# Tuning an antibody against ferrous iron transport protein A

An arginine sits at the end of a strand in ferrous iron transport protein A from Actinomycetes, with nonpolar residues just before it and a serine and several aspartates just after. This mixed surface is the site for an antibody Fv, examined here through a ranked series of variants. All structures and changes in binding are computational predictions, not experimental observations.

Target sequence: MTHPVDLIRAVPLGTRMTVRRRIPGGFSDALGELIARSDDDCTVETRRGPVTIPLSEVSAAKQVPPPPPRRAPRRPPA

Starting antibody: VH: QVQLVQSGAEVKKPGASVKVSCKAFGYTFTDGFMHWVRQAPGQGLEWVGWIIPSSGSTRYAQKFQGRVTMTRDTSISTAYMELSRLRSDDTAVYYCARMPIGPTYSDQSYWGQGTMVTVSS VL: DIQMTQSPSSVSASVGDRVTIACQASQSISSILNWYQQRPGKAPQLLIYKASSLASGVPSRFSGSGSGTDFTLTINSLQPEDFATYYCQQYDYAPFTFGGGTKLEIK

Modelled complex:
Amino acid sequence: MTHPVDLIRAVPLGTRMTVRRRIPGGFSDALGELIARSDDDCTVETRRGPVTIPLSEVSAAKQVPPPPPRRAPRRPPA
Amino acid sequence: QVQLVQSGAEVKKPGASVKVSCKAFGYTFTDGFMHWVRQAPGQGLEWVGWIIPSSGSTRYAQKFQGRVTMTRDTSISTAYMELSRLRSDDTAVYYCARMPIGPTYSDQSYWGQGTMVTVSS
Amino acid sequence: DIQMTQSPSSVSASVGDRVTIACQASQSISSILNWYQQRPGKAPQLLIYKASSLASGVPSRFSGSGSGTDFTLTINSLQPEDFATYYCQQYDYAPFTFGGGTKLEIK
Repeated sequence: MTHPVDLIRAVPLGTRMTVRRRIPGGFSDALGELIARSDDDCTVETRRGPVTIPLSEVSAAKQVPPPPPRRAPRRPPA
Repeated sequence: QVQLVQSGAEVKKPGASVKVSCKAFGYTFTDGFMHWVRQAPGQGLEWVGWIIPSSGSTRYAQKFQGRVTMTRDTSISTAYMELSRLRSDDTAVYYCARMPIGPTYSDQSYWGQGTMVTVSS
Repeated sequence: DIQMTQSPSSVSASVGDRVTIACQASQSISSILNWYQQRPGKAPQLLIYKASSLASGVPSRFSGSGSGTDFTLTINSLQPEDFATYYCQQYDYAPFTFGGGTKLEIK
């Protein structure tokens, strides 16, 4: 499973992800929990609020570890 | 306390449009999604769509695509659903709702009281 | 679209009975499923989220189970206030479709 859209479709909702979208002049990254998806888009809950990304514009996606605790340990979870 | 208060019942003729409002109290309106669900008399629940109040982004069930428009006014914490080219089979109670979907991994849901829309000649 | 098939469409049972209601998805939805109770004339209320987690204030006689495509709502020791219609809903993929409902009638 190497296509970013296939990953977005395969992971459980709530998975923390980075989703990279093609935009004019470059890319935009959305970091947060995958909170919704459909046949043609996904929604990531970022710290600035939900962001809906057309799957046709996704260039990369990966699962990311949860954010470190507020008094962050020196060795974050995976 | 979280509360969703909807506009009153509507009686419409076929071909008309209706706009139902849903005012939110007791939470940050721009958090999460607002869903719209309808229920024809004696029938089951049917998901119409959602709006993300922070961005205005929407998604509709395919059968309503082209006839429904969901909007919001964040200054008054109010969501709207407008349904056009009404037909008799659009007669239903229309609910706005918050559900445990996305950032509101809440152990609760909140529903408006429902708005009856009757379409008859 | 993911279709949700509920069975039975109606059931009649006595107070104290154990009742099960089934819900089947047309494709895997993991455990991304809600159950709702709707009493006559009222809006639906959440009973179960994530297939098996009790919503706030819901009595422990309600339980949910299943993952993938097959899900069950169980009411142990049926009470008179449990007279209602029950709906499953998937929220894995929009549109967030509901099952057809199961009307529970108390004898």

HC and LC mark the antibody's heavy and light chains, each numbered sequentially. Every variant is compared with the parent, the best design up to that point.

## CDR-H2 and the surface around target Pro50

HC Ser54→Arg leaves predicted binding essentially unchanged. The serine only grazes target Pro50, whereas the longer arginine forms a hydrogen bond with the backbone of target Arg48. That bond may only just repay the cost of restraining a flexible side chain. The parent keeps its serine.

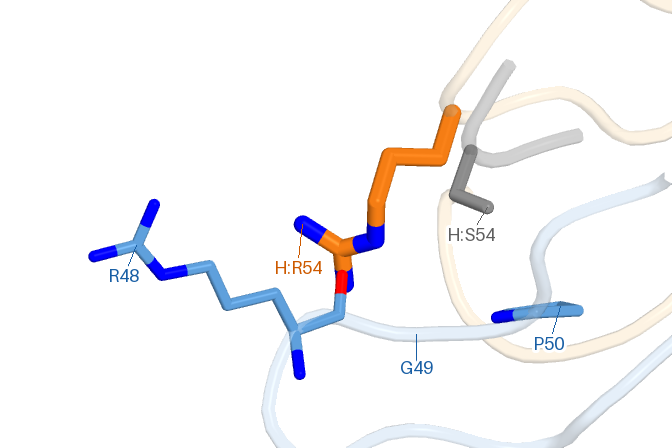
HC Ser54→Arg, with the old side chain in gray, the new one in orange, and target Arg48, Gly49 and Pro50 in blue. The close-ups each come from a single predicted structure, whose polar contacts are dashed; only those that persist from model to model count as bonds in the text.

HC Ser57→Arg, in the same loop, is predicted to bind worse. The serine lightly touches target Thr52, while the arginine variant has no reliably modelled binding position. A long, charged side chain may fit poorly here, and the swap is dropped.

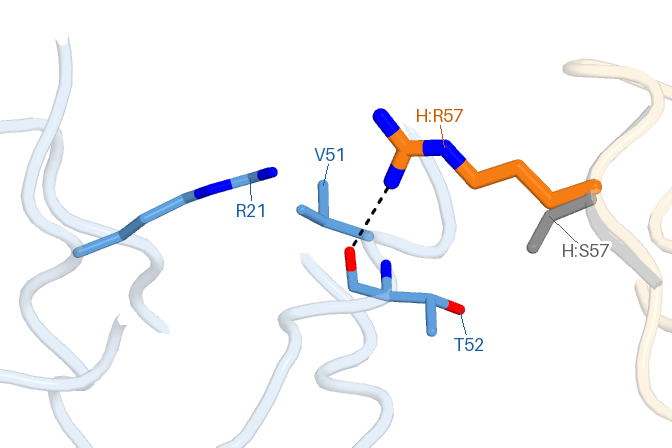
HC Ser57→Arg with target Arg21, Val51 and Thr52.

## The light chain at target Arg37 and Leu13

LC Asp92→Phe in CDR-L3 reduces predicted binding. The aspartate holds target Arg37 through a salt bridge and a hydrogen bond from its own backbone. Phenylalanine cannot pair with a positive charge in the same way, a likely reason why this variant's placement is uncertain. The aspartate stays.

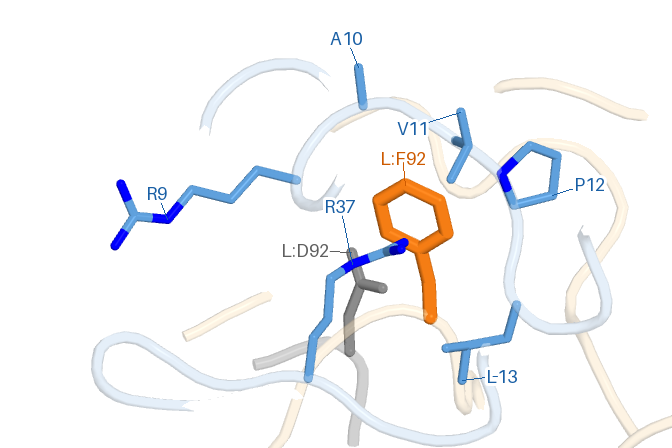
LC Asp92→Phe with target Arg37 and the stretch from Arg9 to Leu13.

With LC Ile32→Val in CDR-L1, predicted affinity is about the same. Isoleucine rests against target Leu13. Valine, one carbon smaller, barely reaches it, and the antibody shifts on the target. The looser contact seems tolerable, but the swap is not carried forward.

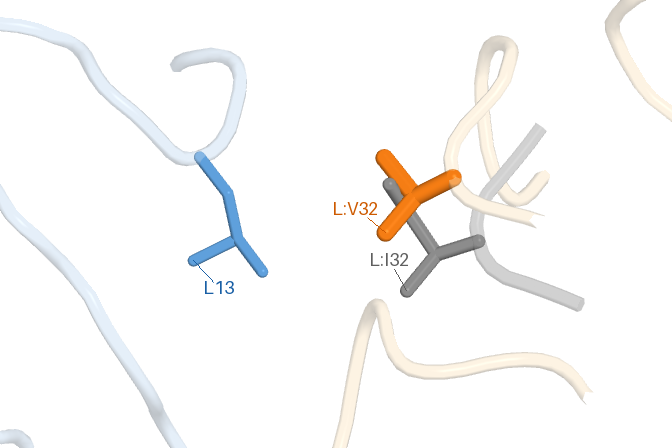
LC Ile32→Val with target Leu13.

## Heavy-chain loops H2 and H3

HC Ile52→Tyr is disfavored by the calculation. This CDR-H2 isoleucine lies against the nonpolar ring of target Pro50, and with tyrosine no dependable arrangement emerges. The larger side chain may crowd a spot that suits isoleucine, which is retained.

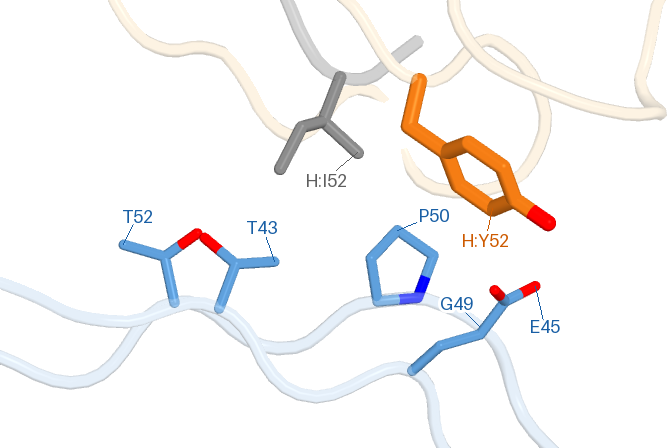
HC Ile52→Tyr with target Thr43, Glu45, Gly49, Pro50 and Thr52.

HC Gln108→Tyr in CDR-H3 improves predicted binding. Neither residue makes a lasting contact with the target, so the contacts do not explain the gain, although an indirect effect on loop shape is possible. This variant becomes the parent.

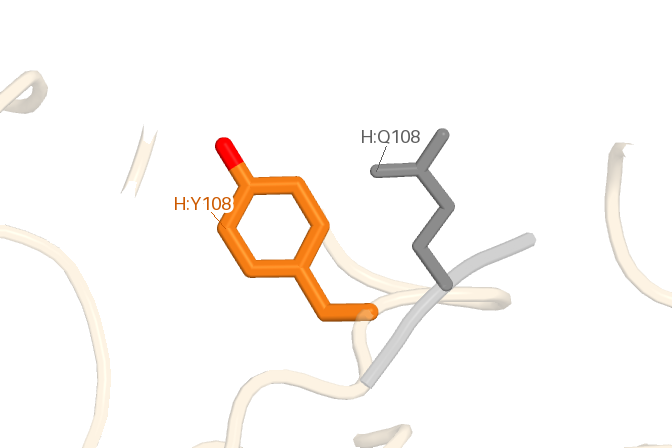
HC Gln108→Tyr, with the old antibody laid onto the new pose and no target residue near enough to draw.

## Along the target's Ile35–Arg37 strand

LC Tyr93→Arg sharply lowers predicted affinity. The CDR-L3 tyrosine lies across target Arg37 and Ser38 and hydrogen-bonds to the backbone of target Arg9. The variant cannot be placed with confidence, plausibly because it removes an aromatic surface and brings positive charge near two target arginines. It is set aside.

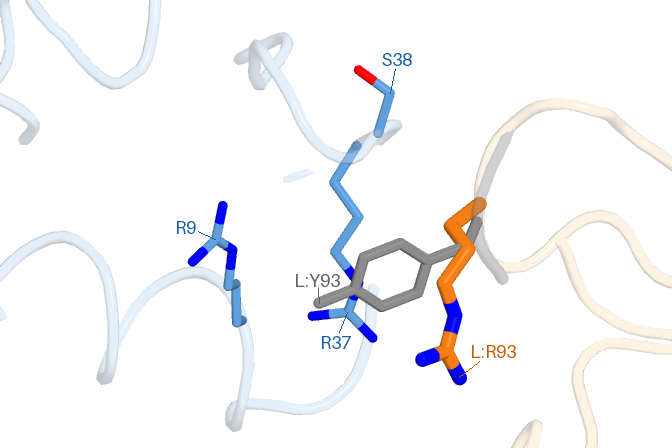
LC Tyr93→Arg, laid onto the parent's pose, with target Arg9, Arg37 and Ser38.

HC Phe33→Leu in CDR-H1 is predicted to bind far worse. In the parent, the ring covers target Ile35, Thr43 and Pro50, but with leucine the complex is poorly defined. Hydrophobicity alone appears insufficient, and the ring's broad, flat shape probably matters. Phenylalanine stays.

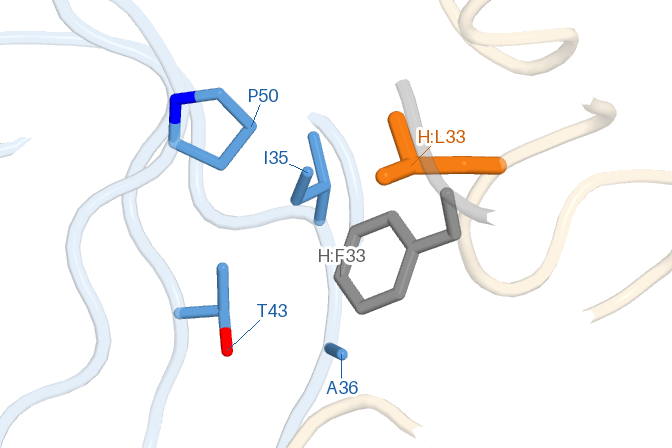
HC Phe33→Leu with target Ile35, Ala36, Thr43 and Pro50.

For LC Asp92→Gln, predicted binding is greatly reduced. The aspartate's salt bridge and backbone hydrogen bond to target Arg37 give way to an uncertain interface. Glutamine is polar but neutral, which suggests that hydrogen-bonding ability cannot stand in for the negative charge. The parent is kept.

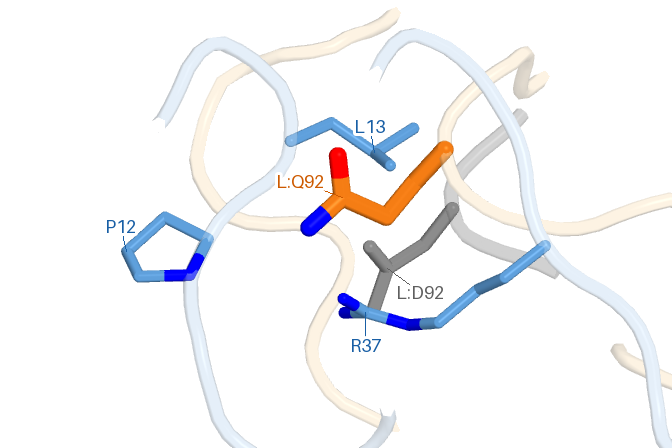
LC Asp92→Gln with target Pro12, Leu13 and Arg37.

## Around the target's Leu13 loop

LC Ile32→Trp is strongly disfavored by the calculation. Isoleucine sits against target Leu13, whereas the tryptophan variant finds no convincing fit and is dropped. Since valine is tolerated, this position seems to accept a little less bulk more readily than much more.

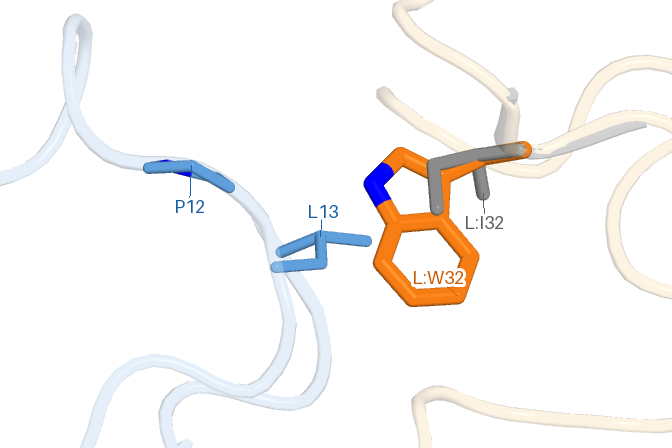
LC Ile32→Trp, laid onto the parent's pose, with target Pro12 and Leu13.

LC Asp92→Phe, now on the parent carrying HC Tyr108, gives far lower predicted affinity. Again the charged partner of target Arg37 is removed, the modelled complex is unreliable, and the swap is discarded. Aromatic and polar replacements both fare poorly, pointing to the missing charge as their shared problem.

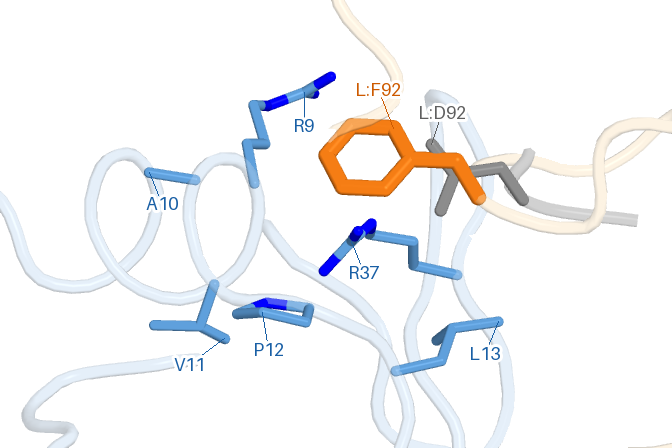
LC Asp92→Phe with target Arg9, Ala10, Val11, Pro12, Leu13 and Arg37.

HC Gly102→Glu in CDR-H3 makes little difference to predicted binding. Glycine skims target Ile35, while glutamate leans on target Leu13. Placing a charge beside a nonpolar residue may offset the added contact. Glycine remains in the parent.

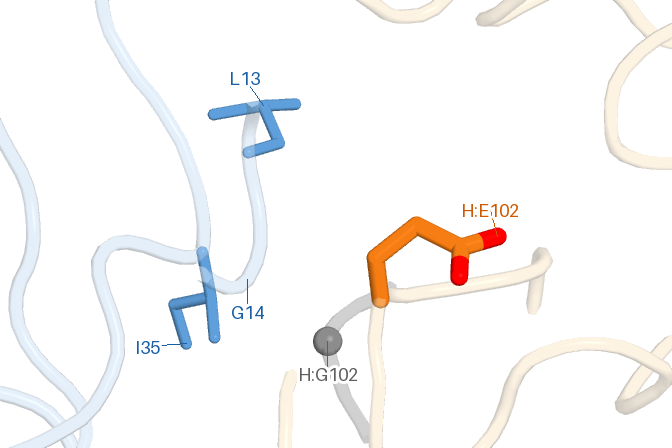
HC Gly102→Glu with target Leu13, Gly14 and Ile35.

## Aromatic positions in CDR-L3 and CDR-H1

LC Tyr93→Trp is predicted to bind better. Tryptophan keeps the contacts with target Arg37 and Ser38, and it lies against target Arg9 instead of hydrogen-bonding to its backbone. Together with the arginine variant, this suggests that aromatic surface matters more here than that bond, as broad rings pair well with arginine side chains. LC Trp93 joins HC Tyr108 in the parent.

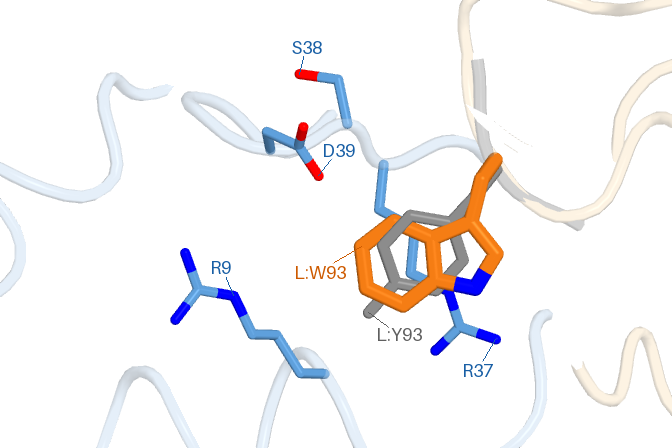
LC Tyr93→Trp with target Arg9, Arg37, Ser38 and Asp39.

With HC Phe33→Tyr, predicted affinity is much lower. Phenylalanine contacts target Ile35, Thr43 and Pro50, and adding just a hydroxyl leaves the antibody without a trustworthy placement. Taken with the leucine result, this implies a snug patch that suits a ring but cannot accommodate a polar tip. The swap is not kept.

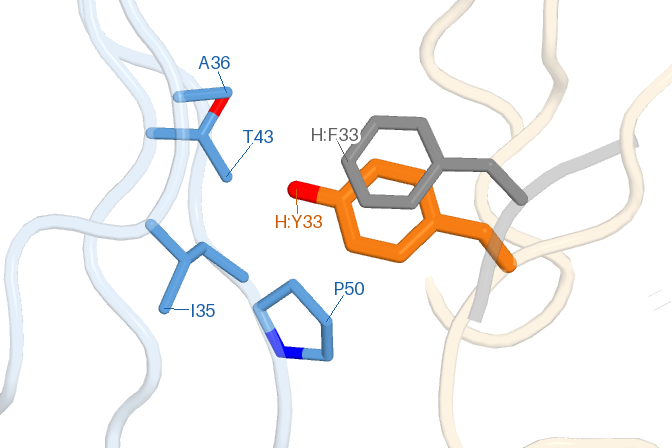
HC Phe33→Tyr with target Ile35, Ala36, Thr43 and Pro50.

LC Tyr91→Asp reduces predicted binding by a wide margin. Both residues only brush target Leu13, though neighboring LC Asp92 loses its backbone hydrogen bond to target Arg37. So small a change hardly explains so large a drop. The tyrosine, which stays, may help support the shape of CDR-L3.

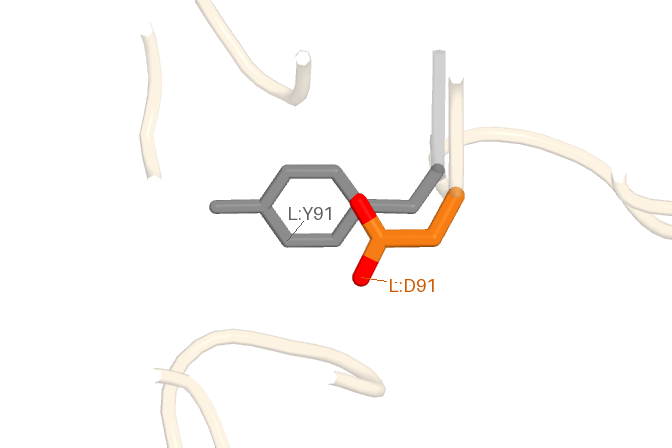
LC Tyr91→Asp, with no target residue near enough to draw.

## CDR-L3 beside target Ser38

LC Ala94→Asp is predicted to bind worse. It preserves alanine's backbone-to-backbone hydrogen bond with target Arg37 and adds packing against that residue, but the interface rearranges. Contacts form between HC Phe33 and target Ala36, HC Pro103 and target Glu33, and LC Ile32 and target Leu13. Others disappear, between HC Phe33 and target Pro50, HC Trp50 and target Ala36, and HC Arg59 and target Ser38, where packing is lost. Repulsion from nearby target Asp41 may contribute, and the variant is set aside.

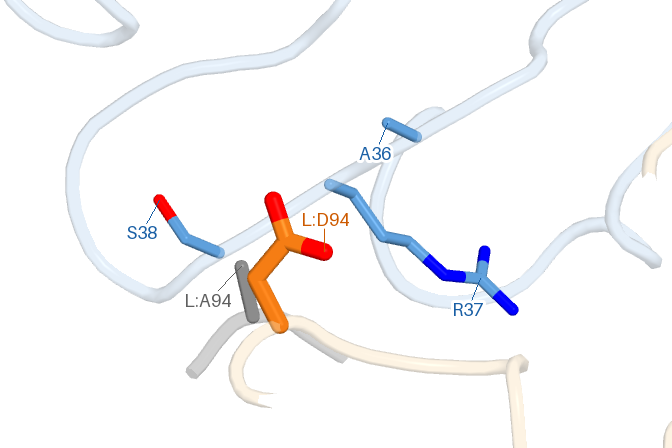
LC Ala94→Asp with target Ala36, Arg37 and Ser38.

LC Ala94→Leu is favored by the calculation. Leucine keeps the same backbone bond and settles against target Arg37 and Ser38. Meanwhile, HC Arg59 gives up its packing on target Ser38 and its salt bridge to target Asp40, and LC Asp92 loses its backbone hydrogen bond to target Arg37. Added packing without added charge apparently outweighs these losses, and the swap is kept.

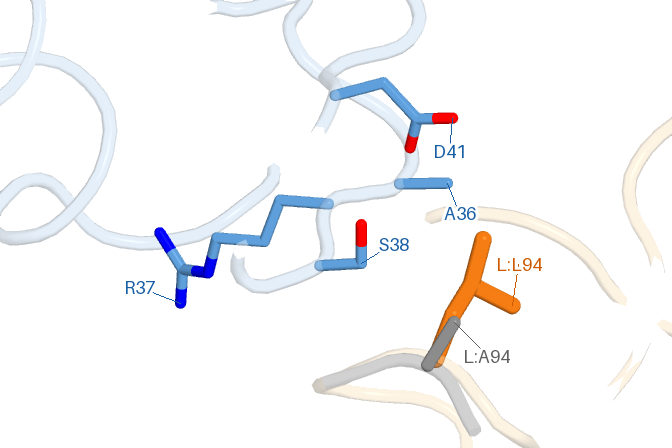
LC Ala94→Leu with target Ala36, Arg37, Ser38 and Asp41.

## The whole interface

The best design overall is HC Gln108→Tyr / LC Tyr93→Trp / LC Ala94→Leu. It is predicted to bind far better than the starting antibody, and its interface is modelled with moderate confidence.

Final antibody: VH: QVQLVQSGAEVKKPGASVKVSCKAFGYTFTDGFMHWVRQAPGQGLEWVGWIIPSSGSTRYAQKFQGRVTMTRDTSISTAYMELSRLRSDDTAVYYCARMPIGPTYSDYSYWGQGTMVTVSS VL: DIQMTQSPSSVSASVGDRVTIACQASQSISSILNWYQQRPGKAPQLLIYKASSLASGVPSRFSGSGSGTDFTLTINSLQPEDFATYYCQQYDWLPFTFGGGTKLEIK

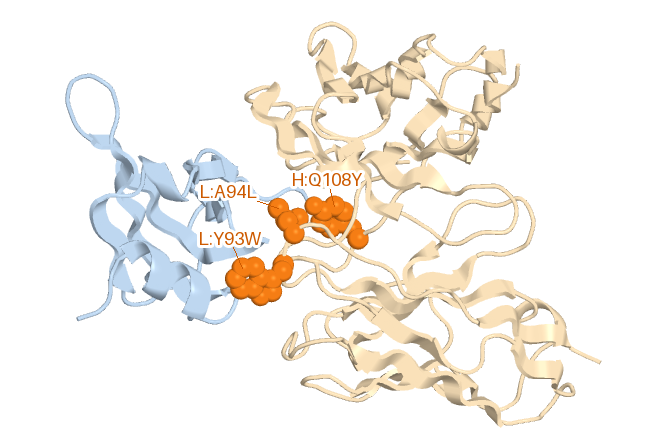
The final complex, with the target in pale blue, the antibody in pale orange, and side chains that differ from the start as orange spheres.

The predictions favor a binder that surrounds target Arg37 with a negative charge at LC 92, a large aromatic ring at LC 93 and a nonpolar side chain at LC 94. On the patch formed by target Ile35, Thr43 and Pro50, they prefer phenylalanine at HC 33, with isoleucine alongside at HC 52. They also favor tyrosine at LC 91 and HC 108, despite little or no direct contact.

Other residues complete the modelled interface. HC Arg59 bonds to target Ser38 and Asp41, and HC Trp50 covers target Ala36. In CDR-H3, HC Gly102 pairs with the backbone of target Ile35, HC Pro103 meets target Leu13 and Gly14, and HC Thr104 hydrogen-bonds to target Glu33.

The calculations argue against neutralizing LC 92, putting arginine at LC 93 or HC 57, and putting aspartate at LC 91 or LC 94. They also disfavor bulky rings at LC 32 and HC 52, and even conservative replacements for HC Phe33.